Designing a minibinder against a DUF2089 family protein

The surface this binder covers has two parts: a stretch of strand with its adjoining loops, and a group of helices with a loop between them. It belongs to a DUF2089 family protein from Hyphomicrobiales, and the sequence used may be a single domain of that protein.

Target sequence: MSRCLQCDQALEVSQLRCRGCEVTHSGRFMTGRLARLSGSQQRLIEQVILAGGNLKEVARDAEVSYPTFRKRLEAVIDDLNELRRRDDETARALLEDVEHKRLAPEAAARQIKEMNGGT

Starting binder, 91 residues: DKHPLKEISPIQNADGTYNFRVRSKRRIKAVLTVFEAGKEVFHKTARSTIFEAEIPPAPGYRLELEIDGKPPRIIEVNKNGYQVLYRKKAQ

Co-folded model of the target and the binder:
Amino acid sequence: MSRCLQCDQALEVSQLRCRGCEVTHSGRFMTGRLARLSGSQQRLIEQVILAGGNLKEVARDAEVSYPTFRKRLEAVIDDLNELRRRDDETARALLEDVEHKRLAPEAAARQIKEMNGGT
Amino acid sequence: DKHPLKEISPIQNADGTYNFRVRSKRRIKAVLTVFEAGKEVFHKTARSTIFEAEIPPAPGYRLELEIDGKPPRIIEVNKNGYQVLYRKKAQ
């Protein structure tokens, strides 16, 4: 996802436009964890999946040494783990709202589903 | 003209209230029902090209929007303004 041209902070989704009827939905929308990674990290993940998990093949195709590739992969793993930790904290807060009857259980479940990529 | 809506925006204000707005290409009959933790807390019906409502702050809402008598569309908003969109399934 692109970063802010003014301050370089992560951007978030504030509008979605329907491709069929062109209605615009405005507000705040969760994005899945993978979409919150940088473009280069997302490409790395795609390359690994397309290679069926063959990390040496990915490093060779990218023309980098295996140790250099492994370091890049570990950085992606670390960033994903941090994103998951933050999402787990948000999920716990939603479940606390359910426990205290501030939020319906099915509403919390739908919010958690959106954090995890929306299906 | 099957698809009259131009914009749907539950936008949270700095004070935590929501401005809910529906804009359309033509006059529509909109029925908004708002639930907080399963209880109805707000209801508004209007025929307009611009439907607006201000909703007080809460830890989360389920907004049911009925346009021109069609089955309701659901917008759920959490305390931080993040929304989930879906259609109500038949029982």

Every structure and every effect on binding here comes from computational prediction, and none is measured. Each round makes one mutation in the binder and compares the result with the best design so far.

1. Q: How does Y86D rate as a change to the binder? A: Very harmful, the prediction says. Y86, on the binder's eighth strand, lies against the target's R110 and hydrogen bonds to it. With aspartate there, the model cannot place the binder reliably. A negative charge might seem a natural partner for arginine, but aspartate probably lacks the reach and broad face of the tyrosine ring. Y86 stays.

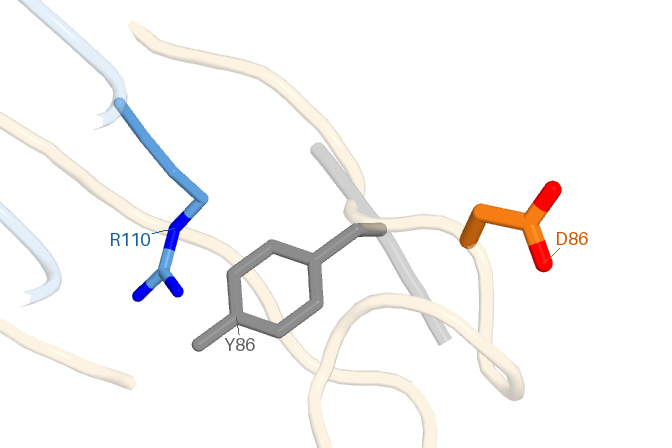
Y86D beside the target's R110, with the old side chain gray, the new one orange and target residues blue, as in all the close-ups. Dashes in these pictures mark polar contacts in a single prediction; the discussion ignores those that don't recur across predictions.

2. Q: P59S would impair recognition of the target. True? A: Not true; predicted recognition stays about steady. The binder's P59 sits in a loop and rests against the target's R102, and serine does the same. This contact apparently does not need the proline ring. With nothing gained, P59 is kept.

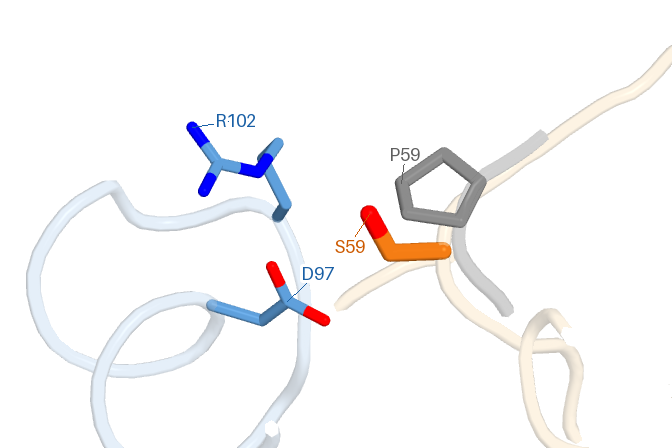
P59S with the target's D97 and R102.

3. Q: Does K6E give a better binder, a worse binder, or an equivalent one? A: An equivalent one, as modelled. K6, on the binder's first strand, hydrogen bonds to the target's T24 backbone to backbone, and glutamate preserves that pairing. The bond uses no side-chain atoms, which may be why reversing the charge matters so little. The mutation is not adopted.

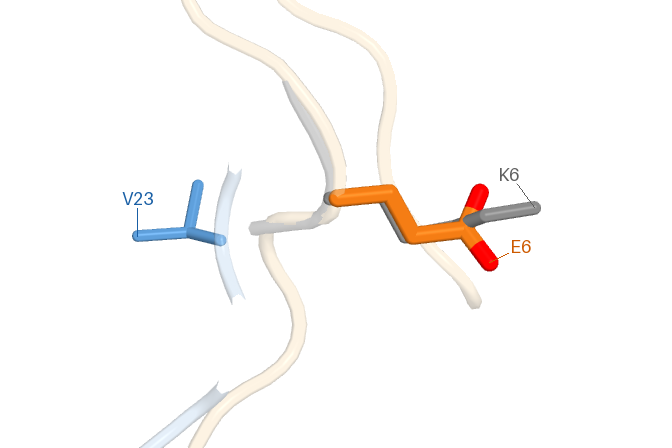
K6E near the target's V23.

4. Q: Does L85V leave binding unchanged? A: No, predicted binding goes down. L85, on the binder's eighth strand, leans on the target's H25. Valine makes no lasting contact with the target, and the binder's I8 loses its own contact with H25 as well. The shorter side chain seems unable to complete the cluster around that histidine, so leucine remains.

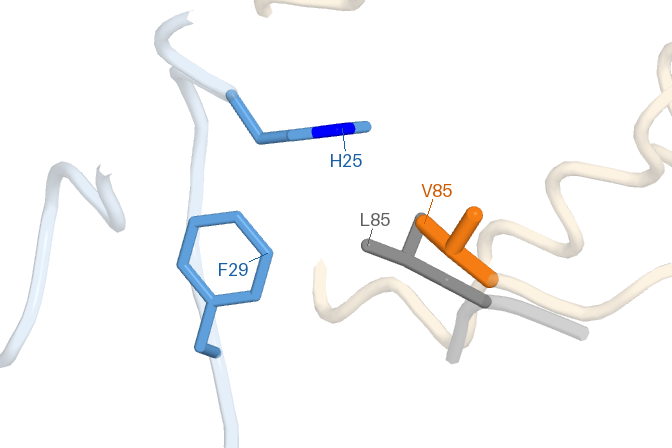
L85V with the target's H25 and F29.

5. Q: What happens to binding if we go with K6M? A: It is predicted to get much weaker. Lysine's backbone pairs with the target's T24, whereas the methionine variant yields no trustworthy arrangement of the complex. The contacts do not explain this. Methionine offers the same backbone atoms, and round 3 shows that the positive charge is dispensable. K6 is retained.

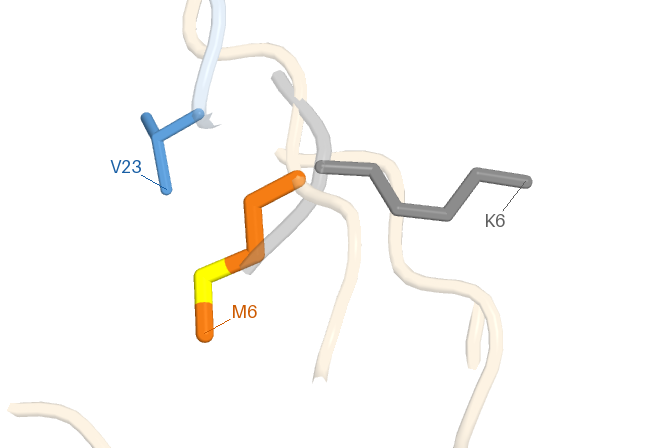
K6M near the target's V23.

6. Q: Is the I8T variant going to bind the target worse? A: Yes, far worse by the prediction. I8, on the binder's first strand, does two jobs: its backbone hydrogen bonds to the backbones of the target's T24 and S26, and its side chain nestles against the target's V23 and H25. With threonine, the binder's position becomes uncertain. Both residues suit a strand, so the likelier cause is the loss of hydrophobic bulk. I8 stays.

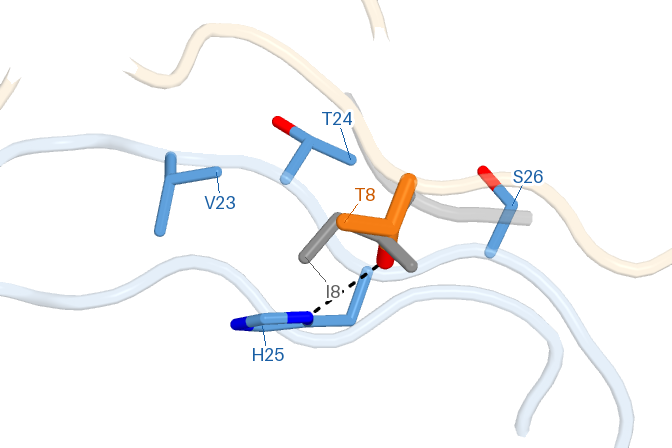
I8T along the target's V23, T24, H25 and S26.

7. Q: How should we rate K6R? A: Neutral, most likely, according to the model. Arginine keeps both the positive charge of the binder's lysine and its backbone pairing with the target's T24. It adds no contact through its side chain, and it is not carried forward.

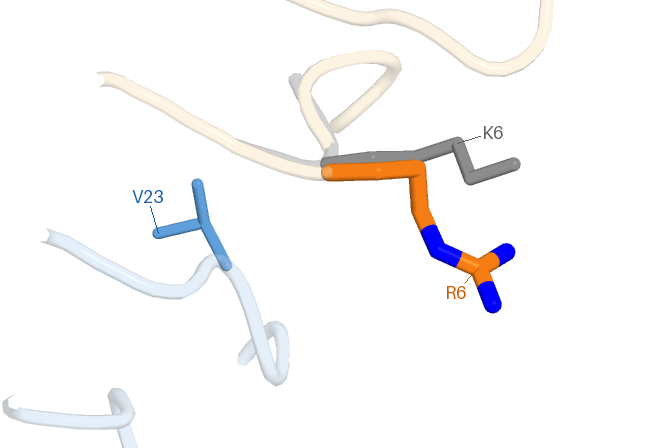
K6R near the target's V23.

8. Q: Is it true that L5I would impair recognition? A: No; computed recognition holds roughly level. L5, in the loop before the binder's first strand, only grazes the target's V23. Isoleucine settles against it more fully, and the binder's L85 picks up contact with the target's F29. Extra contact, then, need not make a better design. L5 remains.

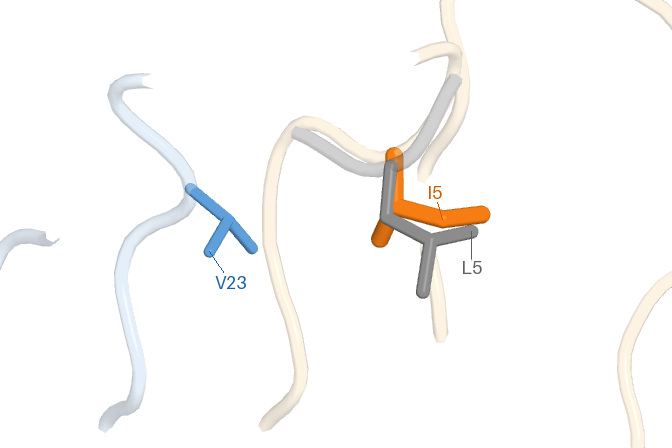
L5I beside the target's V23.

9. Q: Is G81A better, worse, or equivalent? A: A worse binder is predicted. G81, on the binder's eighth strand, just brushes the target's R28. Alanine gains a backbone hydrogen bond to R28 and touches the target's L94 and Q111, while the binder's L85 meets the target's F29. But the binder's I8 leaves the target's H25, its N78 loses a hydrogen bond to the target's Q111, and its K79 loses a salt bridge to the target's D97. Making room for a methyl group seems to shift the binder at a net cost. Glycine is kept.

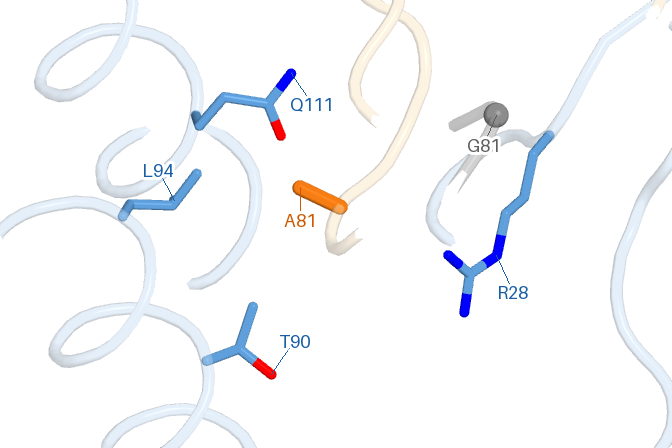
G81A, with the old binder laid onto the new pose, among the target's R28, T90, L94 and Q111.

10. Q: Is binding unchanged by K79Y? A: No, modelled binding drops. The binder's loop residue K79 forms a salt bridge with D97 on a target helix. Tyrosine has no positive charge to offer and only skims the target's A93 and D97. The binder's V84 also loses contact with the target's Q111, though its L85 gains the target's F29. The missing charge pair is the likely cause, and K79 stays.

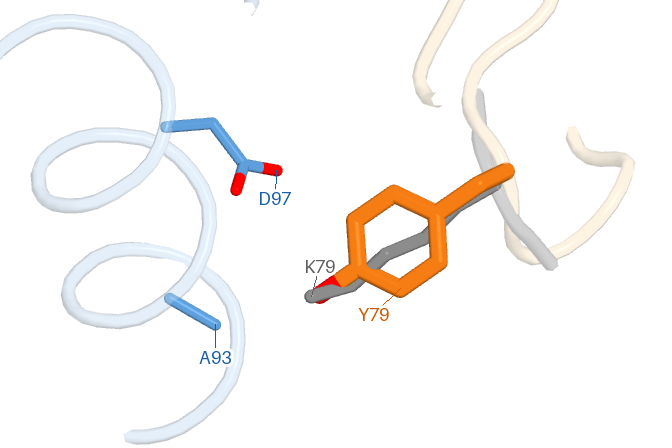
K79Y with the target's A93 and D97.

11. Q: What happens if we choose I11L? A: Nothing much; predicted binding is roughly unchanged. I11, on the binder's first strand, hardly reaches the target's S26 and G27. Leucine makes firmer contact with S26, and the binder's L85 again meets the target's F29. That last contact has now appeared in both neutral and weaker variants, so it is a poor guide to improvement. I11 is retained.

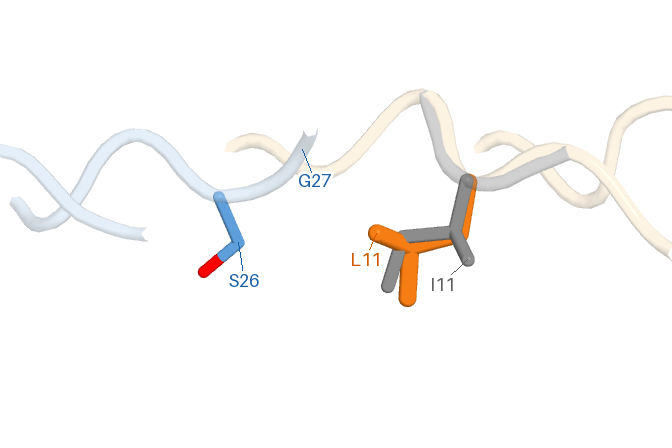
I11L beside the target's S26 and G27.

12. Q: Will the K6H variant bind worse? A: No, it is expected to bind about equally. Histidine maintains the backbone pairing with the target's T24. Lysine, glutamate, arginine and histidine all serve at this binder position, while methionine does not. A preference for polar side chains would fit that pattern, although no contact shows why. K6 remains.

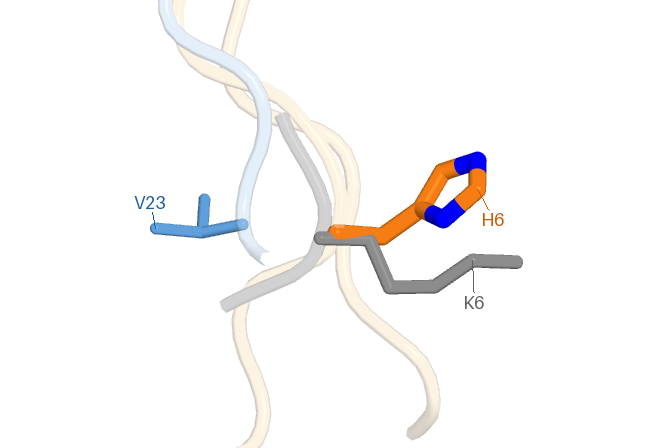
K6H near the target's V23.

13. Q: How does E76R rate? A: Very harmful, as computed. E76, on the binder's seventh strand, lies against the target's A107 and R110 and forms a salt bridge with R110. With arginine, the model finds no dependable way to seat the binder. The mutation removes an attraction and presumably sets two positive charges against each other. Unlike position 6, this site has a charged partner, and E76 is kept.

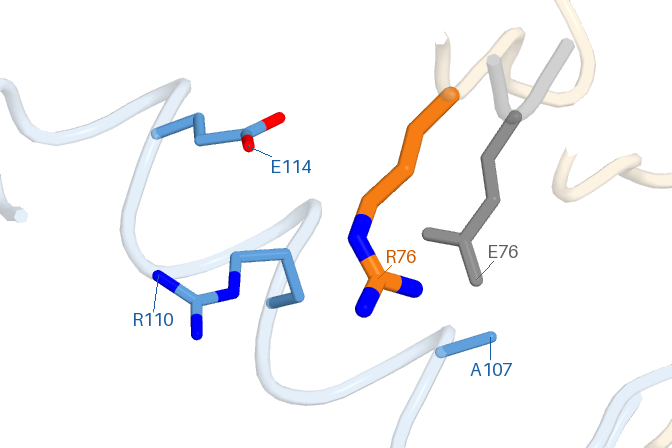
E76R with the target's A107, R110 and E114.

14. Q: G81L would impair recognition. True? A: True, predicted recognition suffers. Leucine presses against the target's R28, which glycine scarcely reaches, but the binder's K79 now sits near the target's R102, a like charge. Both alanine and leucine add contact at position 81 and disturb the surroundings of K79, which suggests that this spot is best left without a side chain. G81 stays.

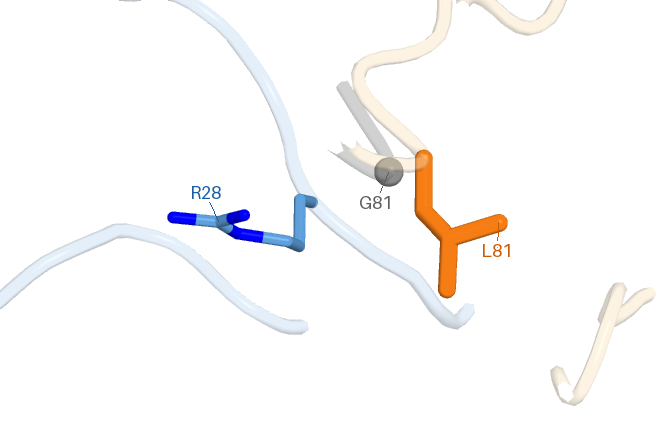
G81L beside the target's R28.

15. Q: Does Y82L make the binder better, worse, or equivalent? A: Worse, in the model. Y82, on the binder's eighth strand, spreads across the target's R28, F29 and M30 and hydrogen bonds to the target's E12 and R28, while its backbone bonds to the target's Q111. Leucine keeps only the packing with R28 and M30. Hydrophobicity alone appears to be no substitute for a ring with a polar tip, and tyrosine is retained.

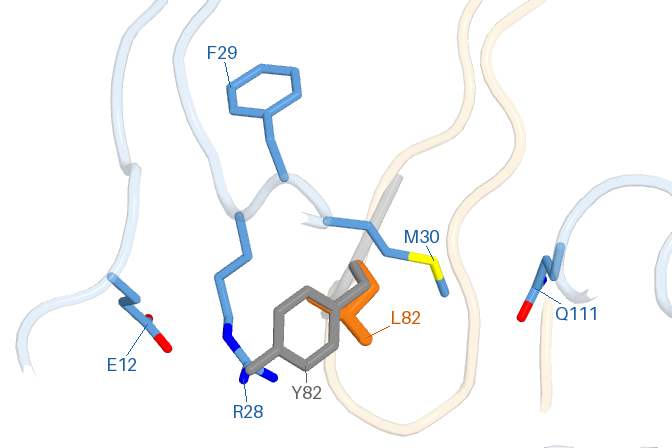
Y82L among the target's E12, R28, F29, M30 and Q111.

16. Q: Does N80W leave binding as it is? A: No, predicted binding goes up. The binder's loop residue N80 contributes only a backbone hydrogen bond to the target's R28. Tryptophan keeps that bond and lays its ring against T90, A93 and L94 on a target helix. The gain probably comes from covering this largely nonpolar patch without giving up existing contacts. The N80W variant becomes the best design so far.

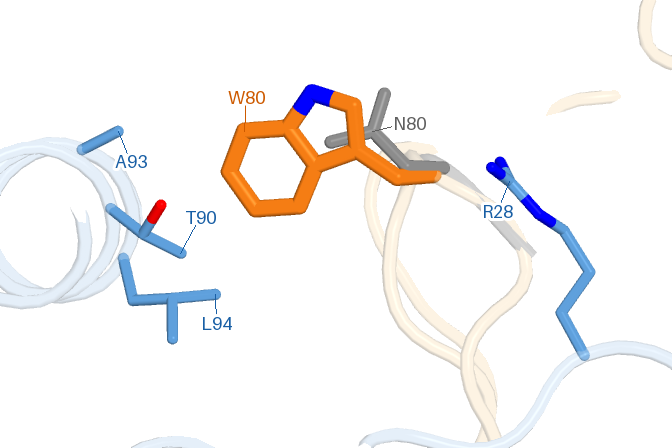
N80W with the target's R28, T90, A93 and L94.

17. Q: What happens to binding if we add Y82K to the W80 design? A: It is predicted to weaken. Lysine still lies along the target's R28, F29 and M30, but it loses the hydrogen bonds of the tyrosine and brings a positive charge close to R28. Elsewhere, the binder's E7 gains a hydrogen bond to the target's S26, and its Q83 gains one to the backbone of R28. The binder's A37 and V84 lose contact with the target's R102 and R110, respectively. Together with round 15, this points to a need for tyrosine's ring and hydrogen bonding, with repulsion a possible added cost here. Y82 stays.

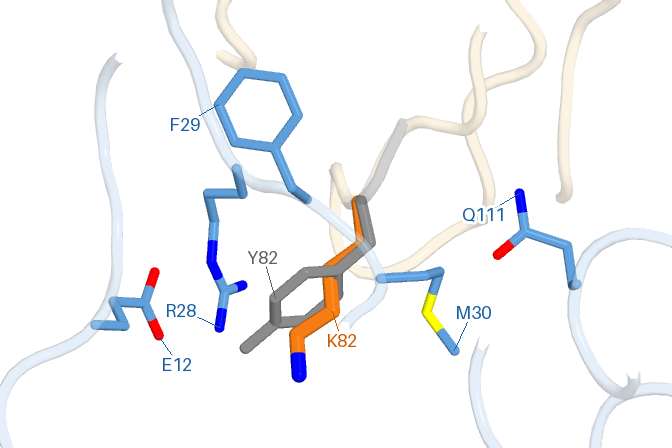
Y82K among the target's E12, R28, F29, M30 and Q111.

18. Q: Is the G60H variant going to bind worse? A: No, it is predicted to bind better. G60, in a binder loop, has no consistent contact with the target. Histidine reaches across to hydrogen bond with the target's D97 and rests against both D97 and the target's L103. A polar ring suits such a mixed acidic and hydrophobic spot, and this seems to outweigh the lost bond between the backbone of the binder's Y82 and the target's Q111. G60H joins N80W in the best design so far.

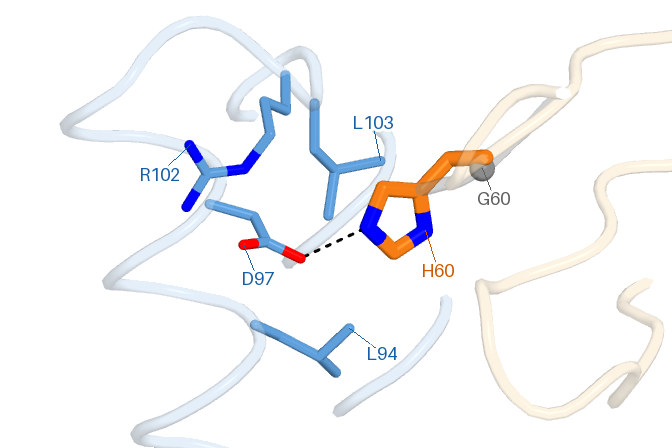
G60H with the target's L94, D97, R102 and L103.

19. Q: How would you rate P10V? A: Beneficial, the model indicates. P10, on the binder's first strand, only lightly touches the target's S26 and G27. Valine forms a backbone-to-backbone hydrogen bond with S26. Proline has no amide hydrogen to donate, whereas valine has one and favors strands, so the mutation plausibly extends the strand pairing. The gain comes even though the binder's I8 loses contact with the target's V23 and its Y82 loses the hydrogen bond to the target's E12. P10V is carried forward.

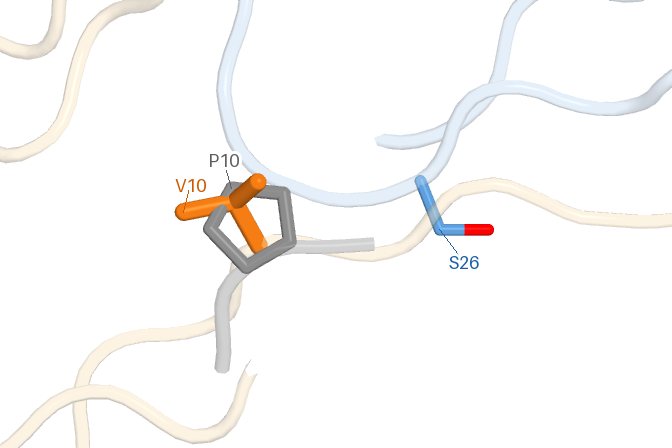
P10V beside the target's S26.

The best design overall combines N80W, G60H and P10V. It is predicted to bind far better than the starting design, and its interface is modelled with confidence.

Final binder: DKHPLKEISVIQNADGTYNFRVRSKRRIKAVLTVFEAGKEVFHKTARSTIFEAEIPPAPHYRLELEIDGKPPRIIEVNKWGYQVLYRKKAQ

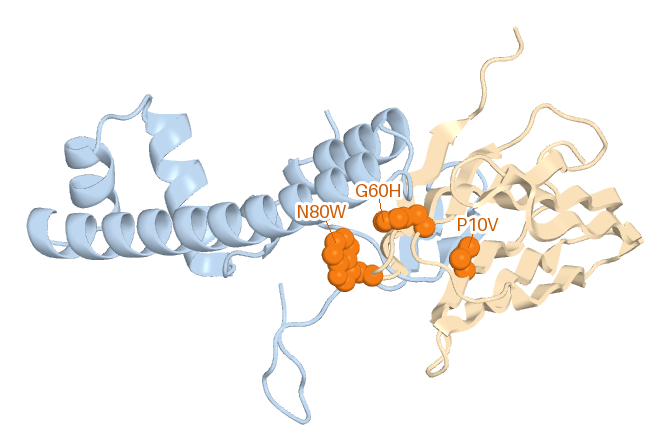
The whole final complex, with the target pale blue, the binder pale orange and the side chains that differ from the start as orange spheres.

So what does this target want from a binder? Along the target's strand, the predictions favor backbone pairing with T24 and S26, supplied by binder positions 6, 8 and 10. Position 10 does better with valine than with proline, and position 6 accepts the charged and polar residues tried. Beside the target's H25, they favor full-sized hydrophobic side chains, the binder's I8 and L85. Over the target's R28, F29 and M30, they favor the binder's Y82, with glycine next door at 81.

On the helices, the predictions favor a large aromatic residue at binder position 80 to cover the target's T90, A93 and L94. The target's D97 is best served by a positive charge at binder position 79 and a histidine at 60, and its R110 by an acid at 76 and a tyrosine at 86. The binder's N78, Q83 and V84 also contact the target, but their preferences are untested.

The predictions argue against a positive charge facing the target's R110 or R28, against shrinking the binder's I8, L85 or Y86, against adding a side chain at 81, and against methionine at 6. The modest swaps at binder positions 5, 11 and 59 make little predicted difference. The gains come where a residue that offers the target little is replaced by one that covers a bare patch or supplies a missing hydrogen bond.